Researcher: The target is ribosome-binding factor A: MRGVDRTRRVGELIRRELASIIARVLTDRALGFISITAVLMSRDLQRARIFVTCLAAQKEHNAVVSQLNEQAAELRRALGSSLNLRRTPELTFEYDASIARGARLSRIIDELELDTREEEDGA

The starting minibinder is: PSVKEEFEEIERKSKSFEEAMKALYDLRYKVANQFIKRGFSEEGFEEFERIAREGIKKIGEKFGMDEQAAKYIAEDFIANVKVYIEKAQ

This is the structural model for those sequences.
């Protein structure tokens, strides 16, 4: 019970602070604007999965995420300096496909419901 | 055009989420440069914050974006504008 509350609280702190840190540390305009849409903490608080979206990136989102992961140690150190945590989690960055998928998924769902696989009679 | 009008134009003209996000990226620099040129004021920035939160909320609604994700994008947009202003000084 308390572990879940602490993981949520730490995740919220990381989300807010890390967004600012990224803006200060990563000035490469080809990355565009990075926004953090979710942080999922491990129960032991040693790892954080950081979900991001990329506004106006001049690179494919996979390349943006790869660059973030290459700089994860530097971002982690900056995060540790900014937050008064006993232990700063390791950071792993992942693209938040739900935002882009939301619009695309809605269109695909409409198409699937019209031409549903349910019309297959078990072949 | 005012900052509010800029957000309204992005919402109206954008045909996709991706297009809207590209326009927001450009708007960041435009807004930040206005603060740099005119000087930063807390009251002016608070007004910008309100406008940005509402504008990005409406853009998110237009494109079916998760409400919480839109709120985080708005806060990160605002923070990025502030960082840009700080770096220019």
């Amino acid at each position: 019970m308390r572990g879940v509350d602490r993981t949520r609280r730490v995740g919220e702190l990381i989300r807010r602070e890390l967004a600012s840190i990224i803006a200060r540390v990563l000035t490469d305009r080809a990355l565009g604007f990075i926004s953090i849409t979710a942080v999922l903490m491990s129960r032991d608080l040693q790892r954080a999965r950081i979900f991001v979206t990329c506004l106006a990136a001049q690179k494919e989102h996979n390349a943006v995420v790869s660059q973030l992961n290459e700089q994860a140690a530097e971002l982690r150190r900056a995060l540790g300096s900014s937050l008064n945590l006993r232990r700063t989690p390791e950071l792993t960055f992942e693209y938040d496909a739900s935002i882009a998928r939301g619009a695309r998924l809605s269109r695909i769902i409409d198409e699937l419901e019209l031409d549903t696989r349910e019309e297959e009679d078990g072949a | 055009p005012s900052v509010k009008e800029e957000f309204e134009e992005i919402e109206r003209k954008s045909k996709s989420f991706e297009e809207a996000m590209k326009a927001l990226y450009d708007l960041r620099y435009k807004v930040a440069n206005q603060f740099i040129k005119r000087g930063f004021s807390e009251e002016g920035f608070e007004e910008f914050e309100r406008i940005a939160r509402e504008g990005i909320k409406k853009i998110g609604e237009k494109f079916g974006m998760d409400e919480q994700a839109a709120k985080y994008i708005a806060e990160d947009f605002i923070a990025n504008v502030k960082v840009y202003i700080e770096k220019a000084q």

Modeller: All structures and outcomes here are computed predictions, with no experimental confirmation.

Researcher: Does binding rise after the binder swap K22F?

Modeller: No, it is predicted to fall. Lys22, on binder helix 2, rests against target Ala56. The phenylalanine mutant has no reliable pose, so I can only infer that a rigid ring fits there less well than a flexible chain. The starting design remains the parent.

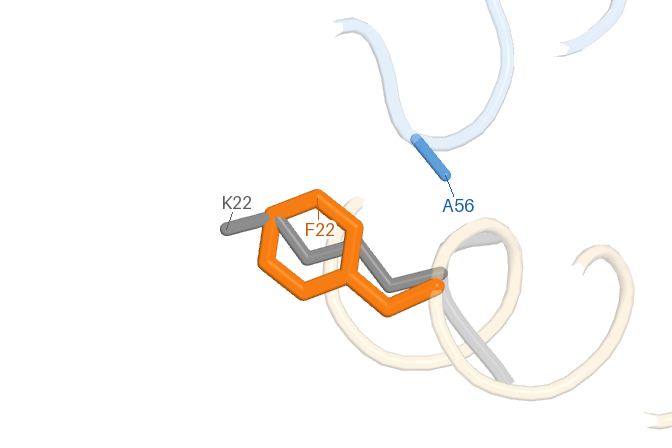
K22F beside target Ala56, with the old side chain gray, the new one orange and target residues blue. Only one of the repeated predictions is pictured each time, with dashes for its possible hydrogen bonds; the discussion ignores those that don't recur across predictions.

Researcher: Does binding get worse or better with F77L+K87I?

Modeller: Worse, by prediction, so both are dropped. On binder helix 4, Phe77 lies against target Phe33, while Lys87 touches target Arg24 and hydrogen-bonds to the backbone of Ala23 and Arg24. Leucine gives up the ring and isoleucine cannot donate those bonds, but the mutant's placement is uncertain and either could be responsible.

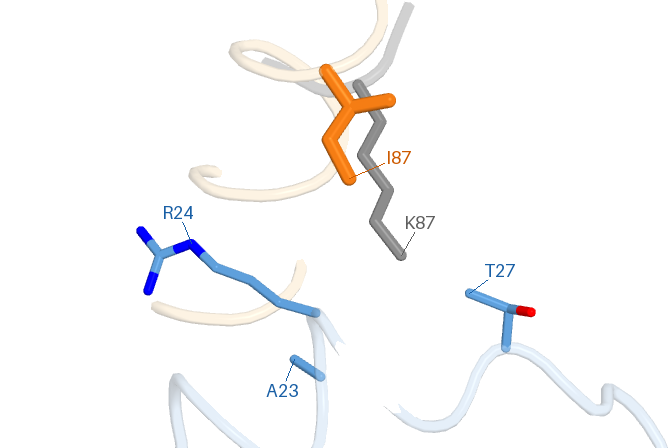
K87I with target Ala23, Arg24 and Thr27.

Researcher: If the parent acquires M65V+Y72N, which direction does binding move?

Modeller: Upward in the prediction, making this the new parent. Binder loop residue 65 only grazes target Ile99 either way. On helix 4, Tyr72 leans on target Arg15 and Thr37, whereas Asn72 keeps the Arg15 contact and hydrogen-bonds to both Arg15 and the Thr37 backbone. That small amide plausibly explains the gain, though the swaps are not separated.

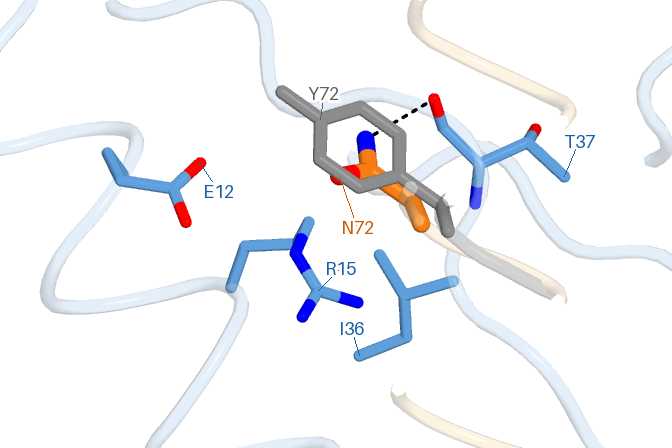
Y72N with target Glu12, Arg15, Ile36 and Thr37.

Researcher: Is G64Y deleterious to binding?

Modeller: No, it is predicted to be neutral. Gly64, in a binder loop, skims target Arg101, and tyrosine skims Ala103 and Ser106 instead. The large ring apparently finds little to settle against, and the parent keeps glycine.

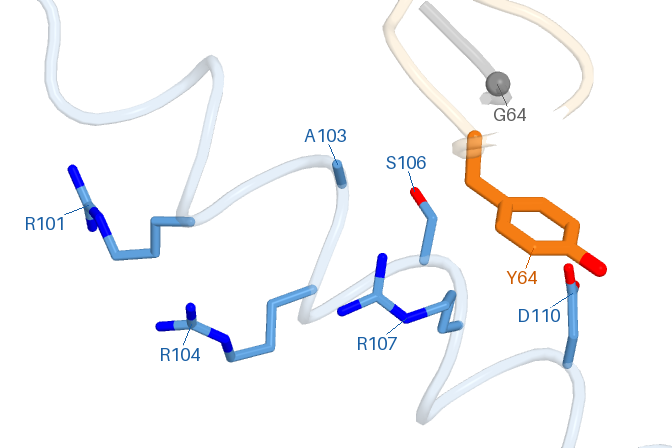
G64Y near target Arg101, Ala103 and Ser106.

Researcher: Does the N72S mutant hold onto the target as well as before?

Modeller: No, it is expected to hold on less well, so Asn72 stays. Asparagine bonds to target Arg15 and the Thr37 backbone, while the serine mutant yields no dependable pose. Serine is polar too, but may be too short to reach those partners.

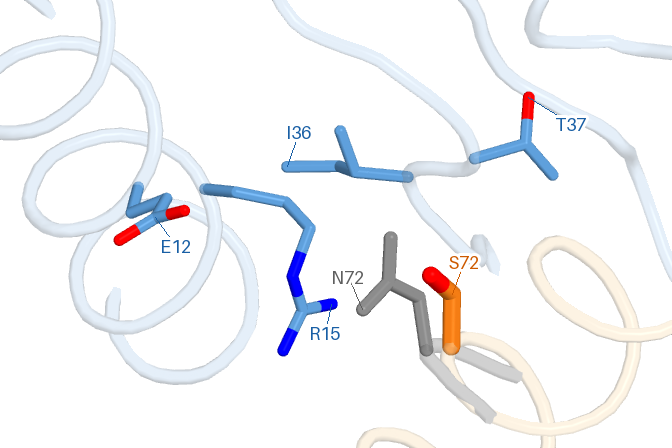
N72S with target Arg15, Ile36 and Thr37.

Researcher: Explain what D66E does to binding.

Modeller: It leaves predicted binding about unchanged and is not kept. Binder loop residue Asp66 only brushes target Arg104, and the longer glutamate has no lasting contact. Despite the opposite charges, this pairing seems to contribute little.

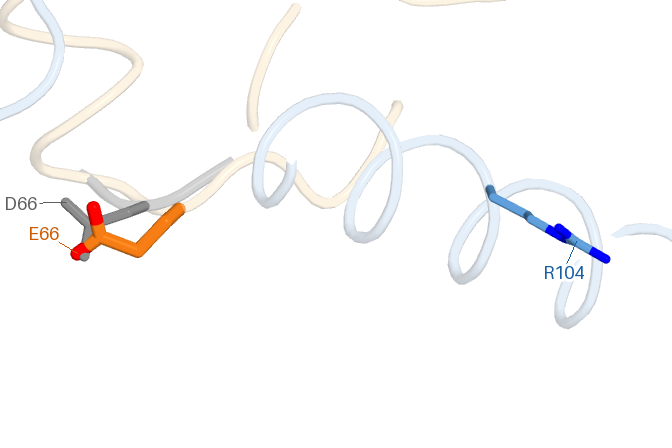
D66E near target Arg104.

Researcher: Does binding rise after N72H?

Modeller: No, modelled binding stays flat, and the parent keeps Asn72. Histidine still touches target Arg15 and bonds to the Thr37 backbone. It loses the hydrogen bond to Arg15, but binder Glu75 gains a salt bridge with that arginine, which may compensate. A ring thus seems acceptable here if it preserves the backbone bond.

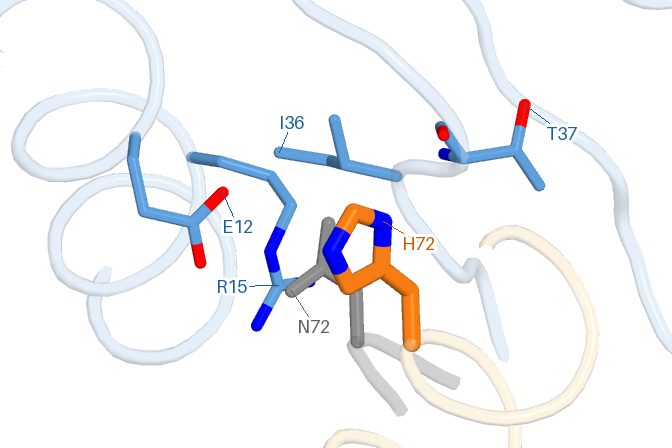
N72H with target Arg15, Ile36 and Thr37.

Researcher: Is binding worse or better with F17N?

Modeller: Worse, according to the prediction. Phe17, on binder helix 2, makes a hydrophobic contact with target Ile99, and asparagine trades it for a hydrogen bond to that residue's backbone. The bond probably does not repay the loss of buried nonpolar surface, so Phe17 stays.

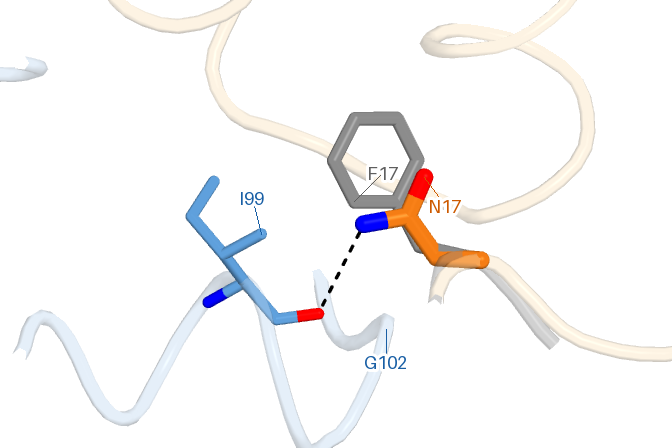
F17N with target Ile99 and Gly102.

Researcher: Suppose the parent acquires Y29E+K87T. Where does binding go?

Modeller: Probably nowhere; the prediction is flat and neither is kept. Tyr29, on binder helix 2, has no stable contact, and glutamate only grazes target Arg29. Threonine loses Lys87's packing and backbone hydrogen bond at target Arg24. Either those contacts are dispensable or the two swaps offset each other.

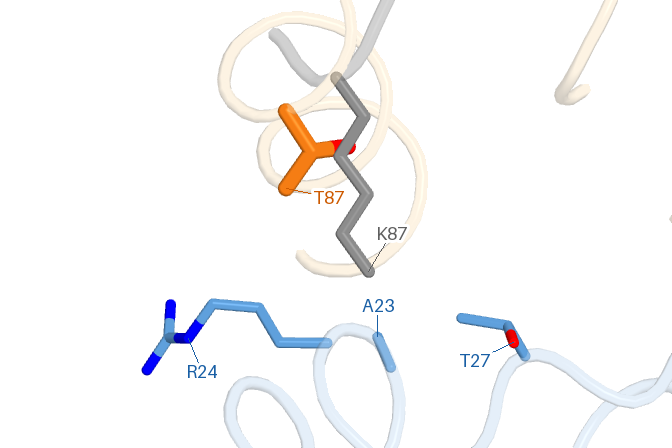
K87T with target Ala23, Arg24 and Thr27.

Researcher: Is R28F deleterious?

Modeller: No, it is predicted to be advantageous, and it joins the parent. Neither arginine nor phenylalanine at this helix 2 position touches the target consistently, and binder Asp76 loses its contact with target Phe33. The contacts do not explain the gain.

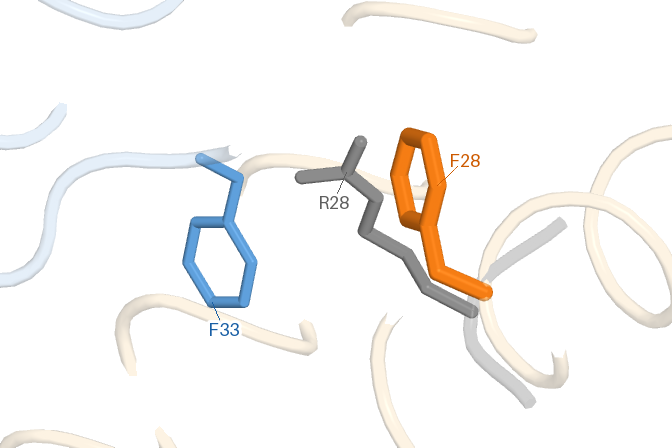
R28F near target Phe33.

Researcher: Does the N72A+F77Y mutant hold on as well as the parent?

Modeller: No, its predicted hold is far weaker, with no trustworthy pose, so the parent stands. Alanine cannot make Asn72's side-chain bond to the target Thr37 backbone and offers less surface to Arg15. Tyrosine adds a hydroxyl to the ring that meets target Phe33. This pair alone cannot tell us which matters.

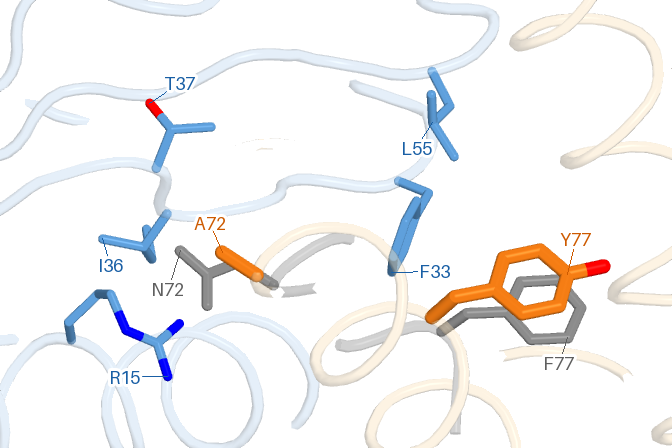
N72A+F77Y with target Arg15, Phe33, Thr37 and Leu55.

Researcher: What does L24F do to binding?

Modeller: It leaves computed binding about the same, so Leu24 stays. This helix 2 leucine brushes target Leu55, and phenylalanine makes no persistent contact. Elsewhere, binder Asn72 regains a hydrogen bond to target Arg15, and binder Asp76 touches target Phe33 again, without evident benefit.

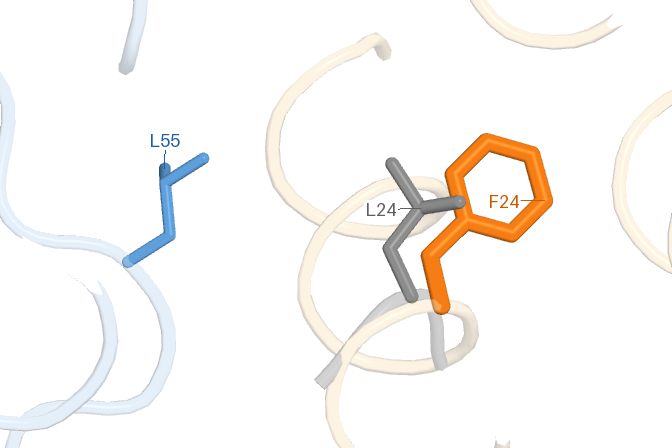
L24F near target Leu55.

Researcher: Determine whether binding rises after N72D+E86D.

Modeller: No, it is predicted to fall sharply, with no reliable pose, and both are dropped. Aspartate resembles Asn72 in shape but lacks its hydrogen-bond donor, which the target Thr37 backbone may need. Shortening Glu86, on binder helix 4, could also break its salt bridge with target Arg24. Either or both may contribute.

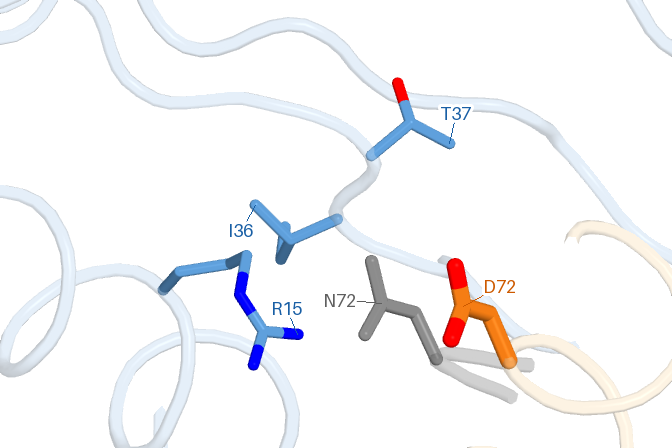
N72D with target Arg15, Ile36 and Thr37.

Researcher: Does N72L make binding worse or better?

Modeller: Far worse in the prediction, so Asn72 remains. Leucine lies against target Arg15 and Thr37 but loses the backbone hydrogen bond, the likeliest cause. Other contacts shift too: binder Ile73 leaves target Thr37 and Thr53 for Leu55, binder Tyr25 bonds to the target Arg29 backbone, and binder Asp76 meets target Ala19.

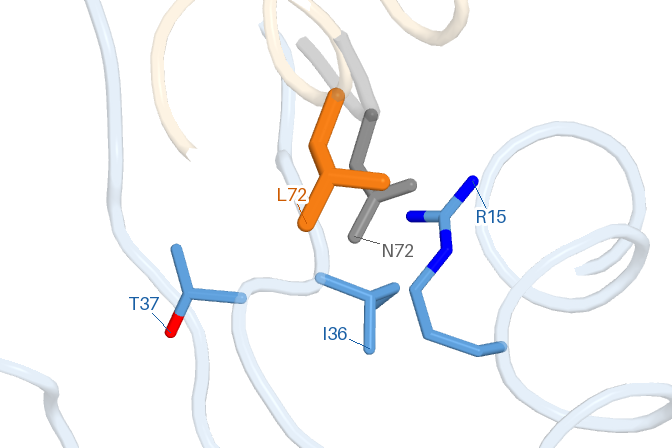
N72L with target Arg15, Ile36 and Thr37.

Researcher: If the parent takes F77Y alone, which way does binding move?

Modeller: Upward, as modelled, and Tyr77 is carried forward. It keeps phenylalanine's contact with target Phe33 and also reaches Leu55, perhaps covering that hydrophobic surface more fully. Since it helps on this same parent, the drop with N72A+F77Y points to the alanine, alone or in combination.

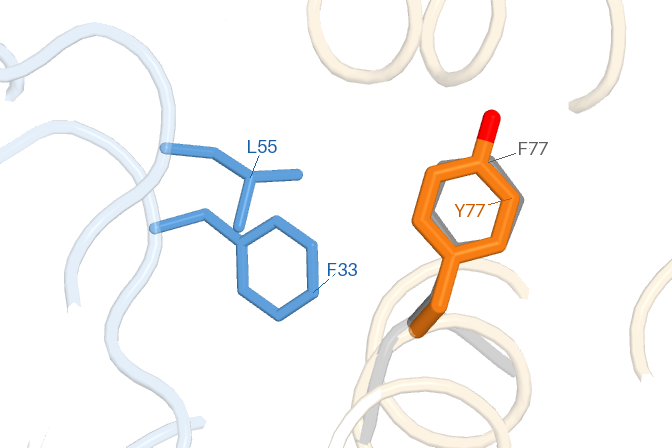
F77Y with target Phe33 and Leu55.

Researcher: Is Y84I deleterious to binding?

Modeller: No, it is expected to help, and this mutant becomes the parent. Tyr84, on binder helix 4, has no regular target partner, whereas the compact, hydrophobic isoleucine sits against target Phe33. Binder Phe17, Glu18 and Lys22 also take over from Tyr25 and Tyr77 at target Leu55, while binder Asp76 loses its hydrogen bond to target Ser35. The benefit may partly reflect this wider resettling.

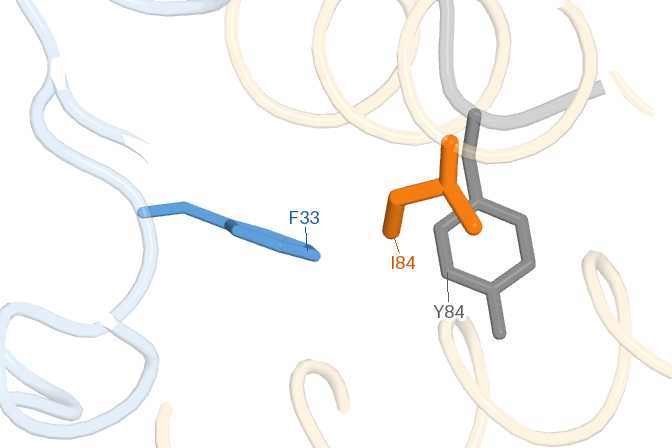
Y84I beside target Phe33.

Researcher: With the reversal Y77F, does the binder hold on as well as before?

Modeller: No, it is predicted to hold on far less well, so Tyr77 stays. Tyrosine touches target Phe33, but phenylalanine now has no sustained contact. Binder Phe17, Glu18 and Lys22 all lose target Leu55, although binder Asp76 recovers its bond to target Ser35. The hydroxyl may help seat both helices, though it shows no hydrogen bond to the target.

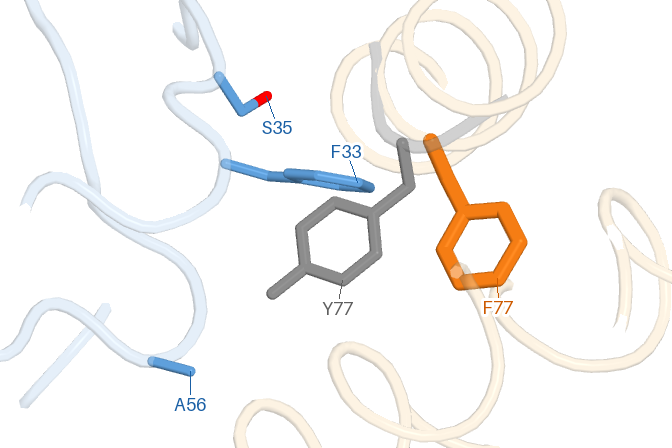
Y77F with target Phe33, Ser35 and Ala56.

Researcher: Explain what Y25Q does.

Modeller: It impairs predicted binding and is not kept. Both side chains, on binder helix 2, touch target Gly32, Phe33 and Ala56. Glutamine exchanges tyrosine's hydrogen bond to target Arg29 for one to the Phe33 backbone. The broad aromatic ring probably covers this patch better than a slim, flexible amide.

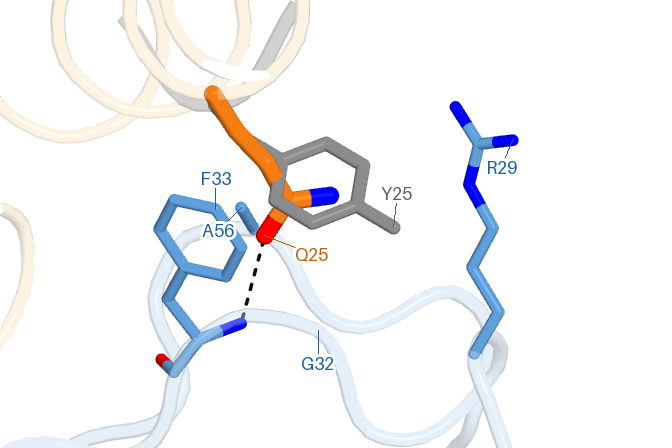
Y25Q with target Arg29, Gly32, Phe33 and Ala56.

Researcher: Does binding rise after A79L?

Modeller: Yes, it is predicted to rise, and the swap is kept. Ala79, on binder helix 4, makes no consistent contact, while leucine reaches Ala19, Ser20 and Ala23 on a target helix. Those small residues appear to leave room that a longer hydrophobic side chain can fill.

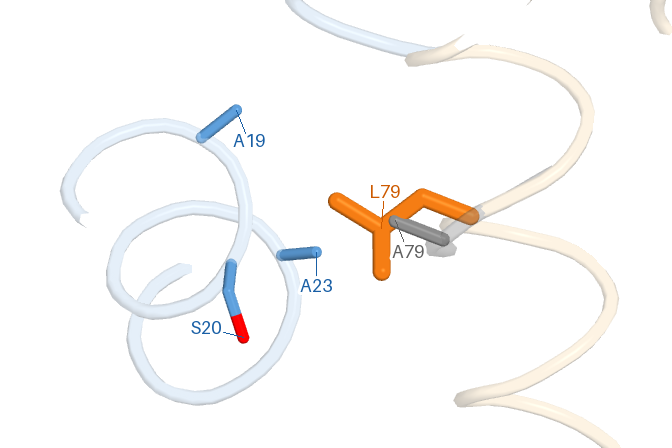
A79L with target Ala19, Ser20 and Ala23.

Researcher: Which design ranks best overall?

Modeller: The one carrying R28F+M65V+Y72N+F77Y+A79L+Y84I. Its predicted binding is far better than the starting design's, and its interface is modelled with confidence.

Its sequence is: PSVKEEFEEIERKSKSFEEAMKALYDLFYKVANQFIKRGFSEEGFEEFERIAREGIKKIGEKFGVDEQAAKNIAEDYILNVKVIIEKAQ

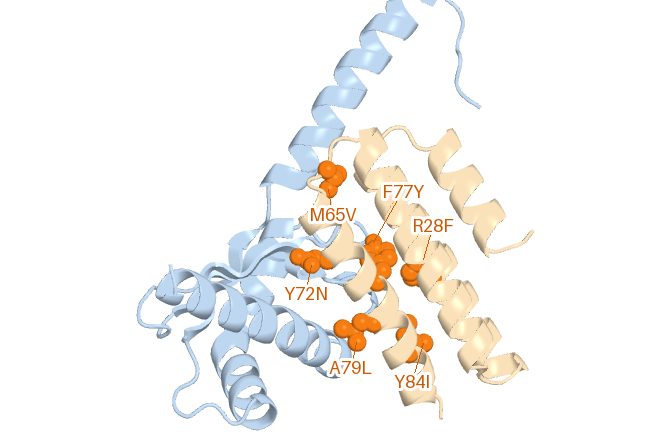
The whole final complex, with the target pale blue, the binder pale orange and side chains that differ from the start as orange spheres.

Researcher: What does this target want from a binder?

Modeller: The predictions favor hydrophobic and aromatic cover over the target loops bearing Phe33, Leu55 and Ala56. In the final design, binder Tyr25, Phe28, Tyr29, Tyr77, Asn80 and Ile84 surround target Phe33, while binder Phe17, Glu18, Met21 and Lys22 meet target Leu55. The preferred choices are tyrosine at 25 and 77, isoleucine at 84, and phenylalanine at 28 and at 17, which also covers target Ile99. Leucine is favored at 79, facing the small residues of the target helix.

Near target Arg15 and Thr37, they favor precise polar contacts. Binder position 72 does best with a side chain that bonds to the Thr37 backbone, either asparagine or histidine. Binder Asp76 and Glu86 form salt bridges with target Arg15 and Arg24 respectively, though no mutant isolates their worth.

They disfavor serine or leucine at binder position 72, and probably alanine; aspartate there is suspect but appears only in a pair. They also disfavor replacing the rings at 17 and 25 with amides, putting phenylalanine at 22, and removing the hydroxyl at 77.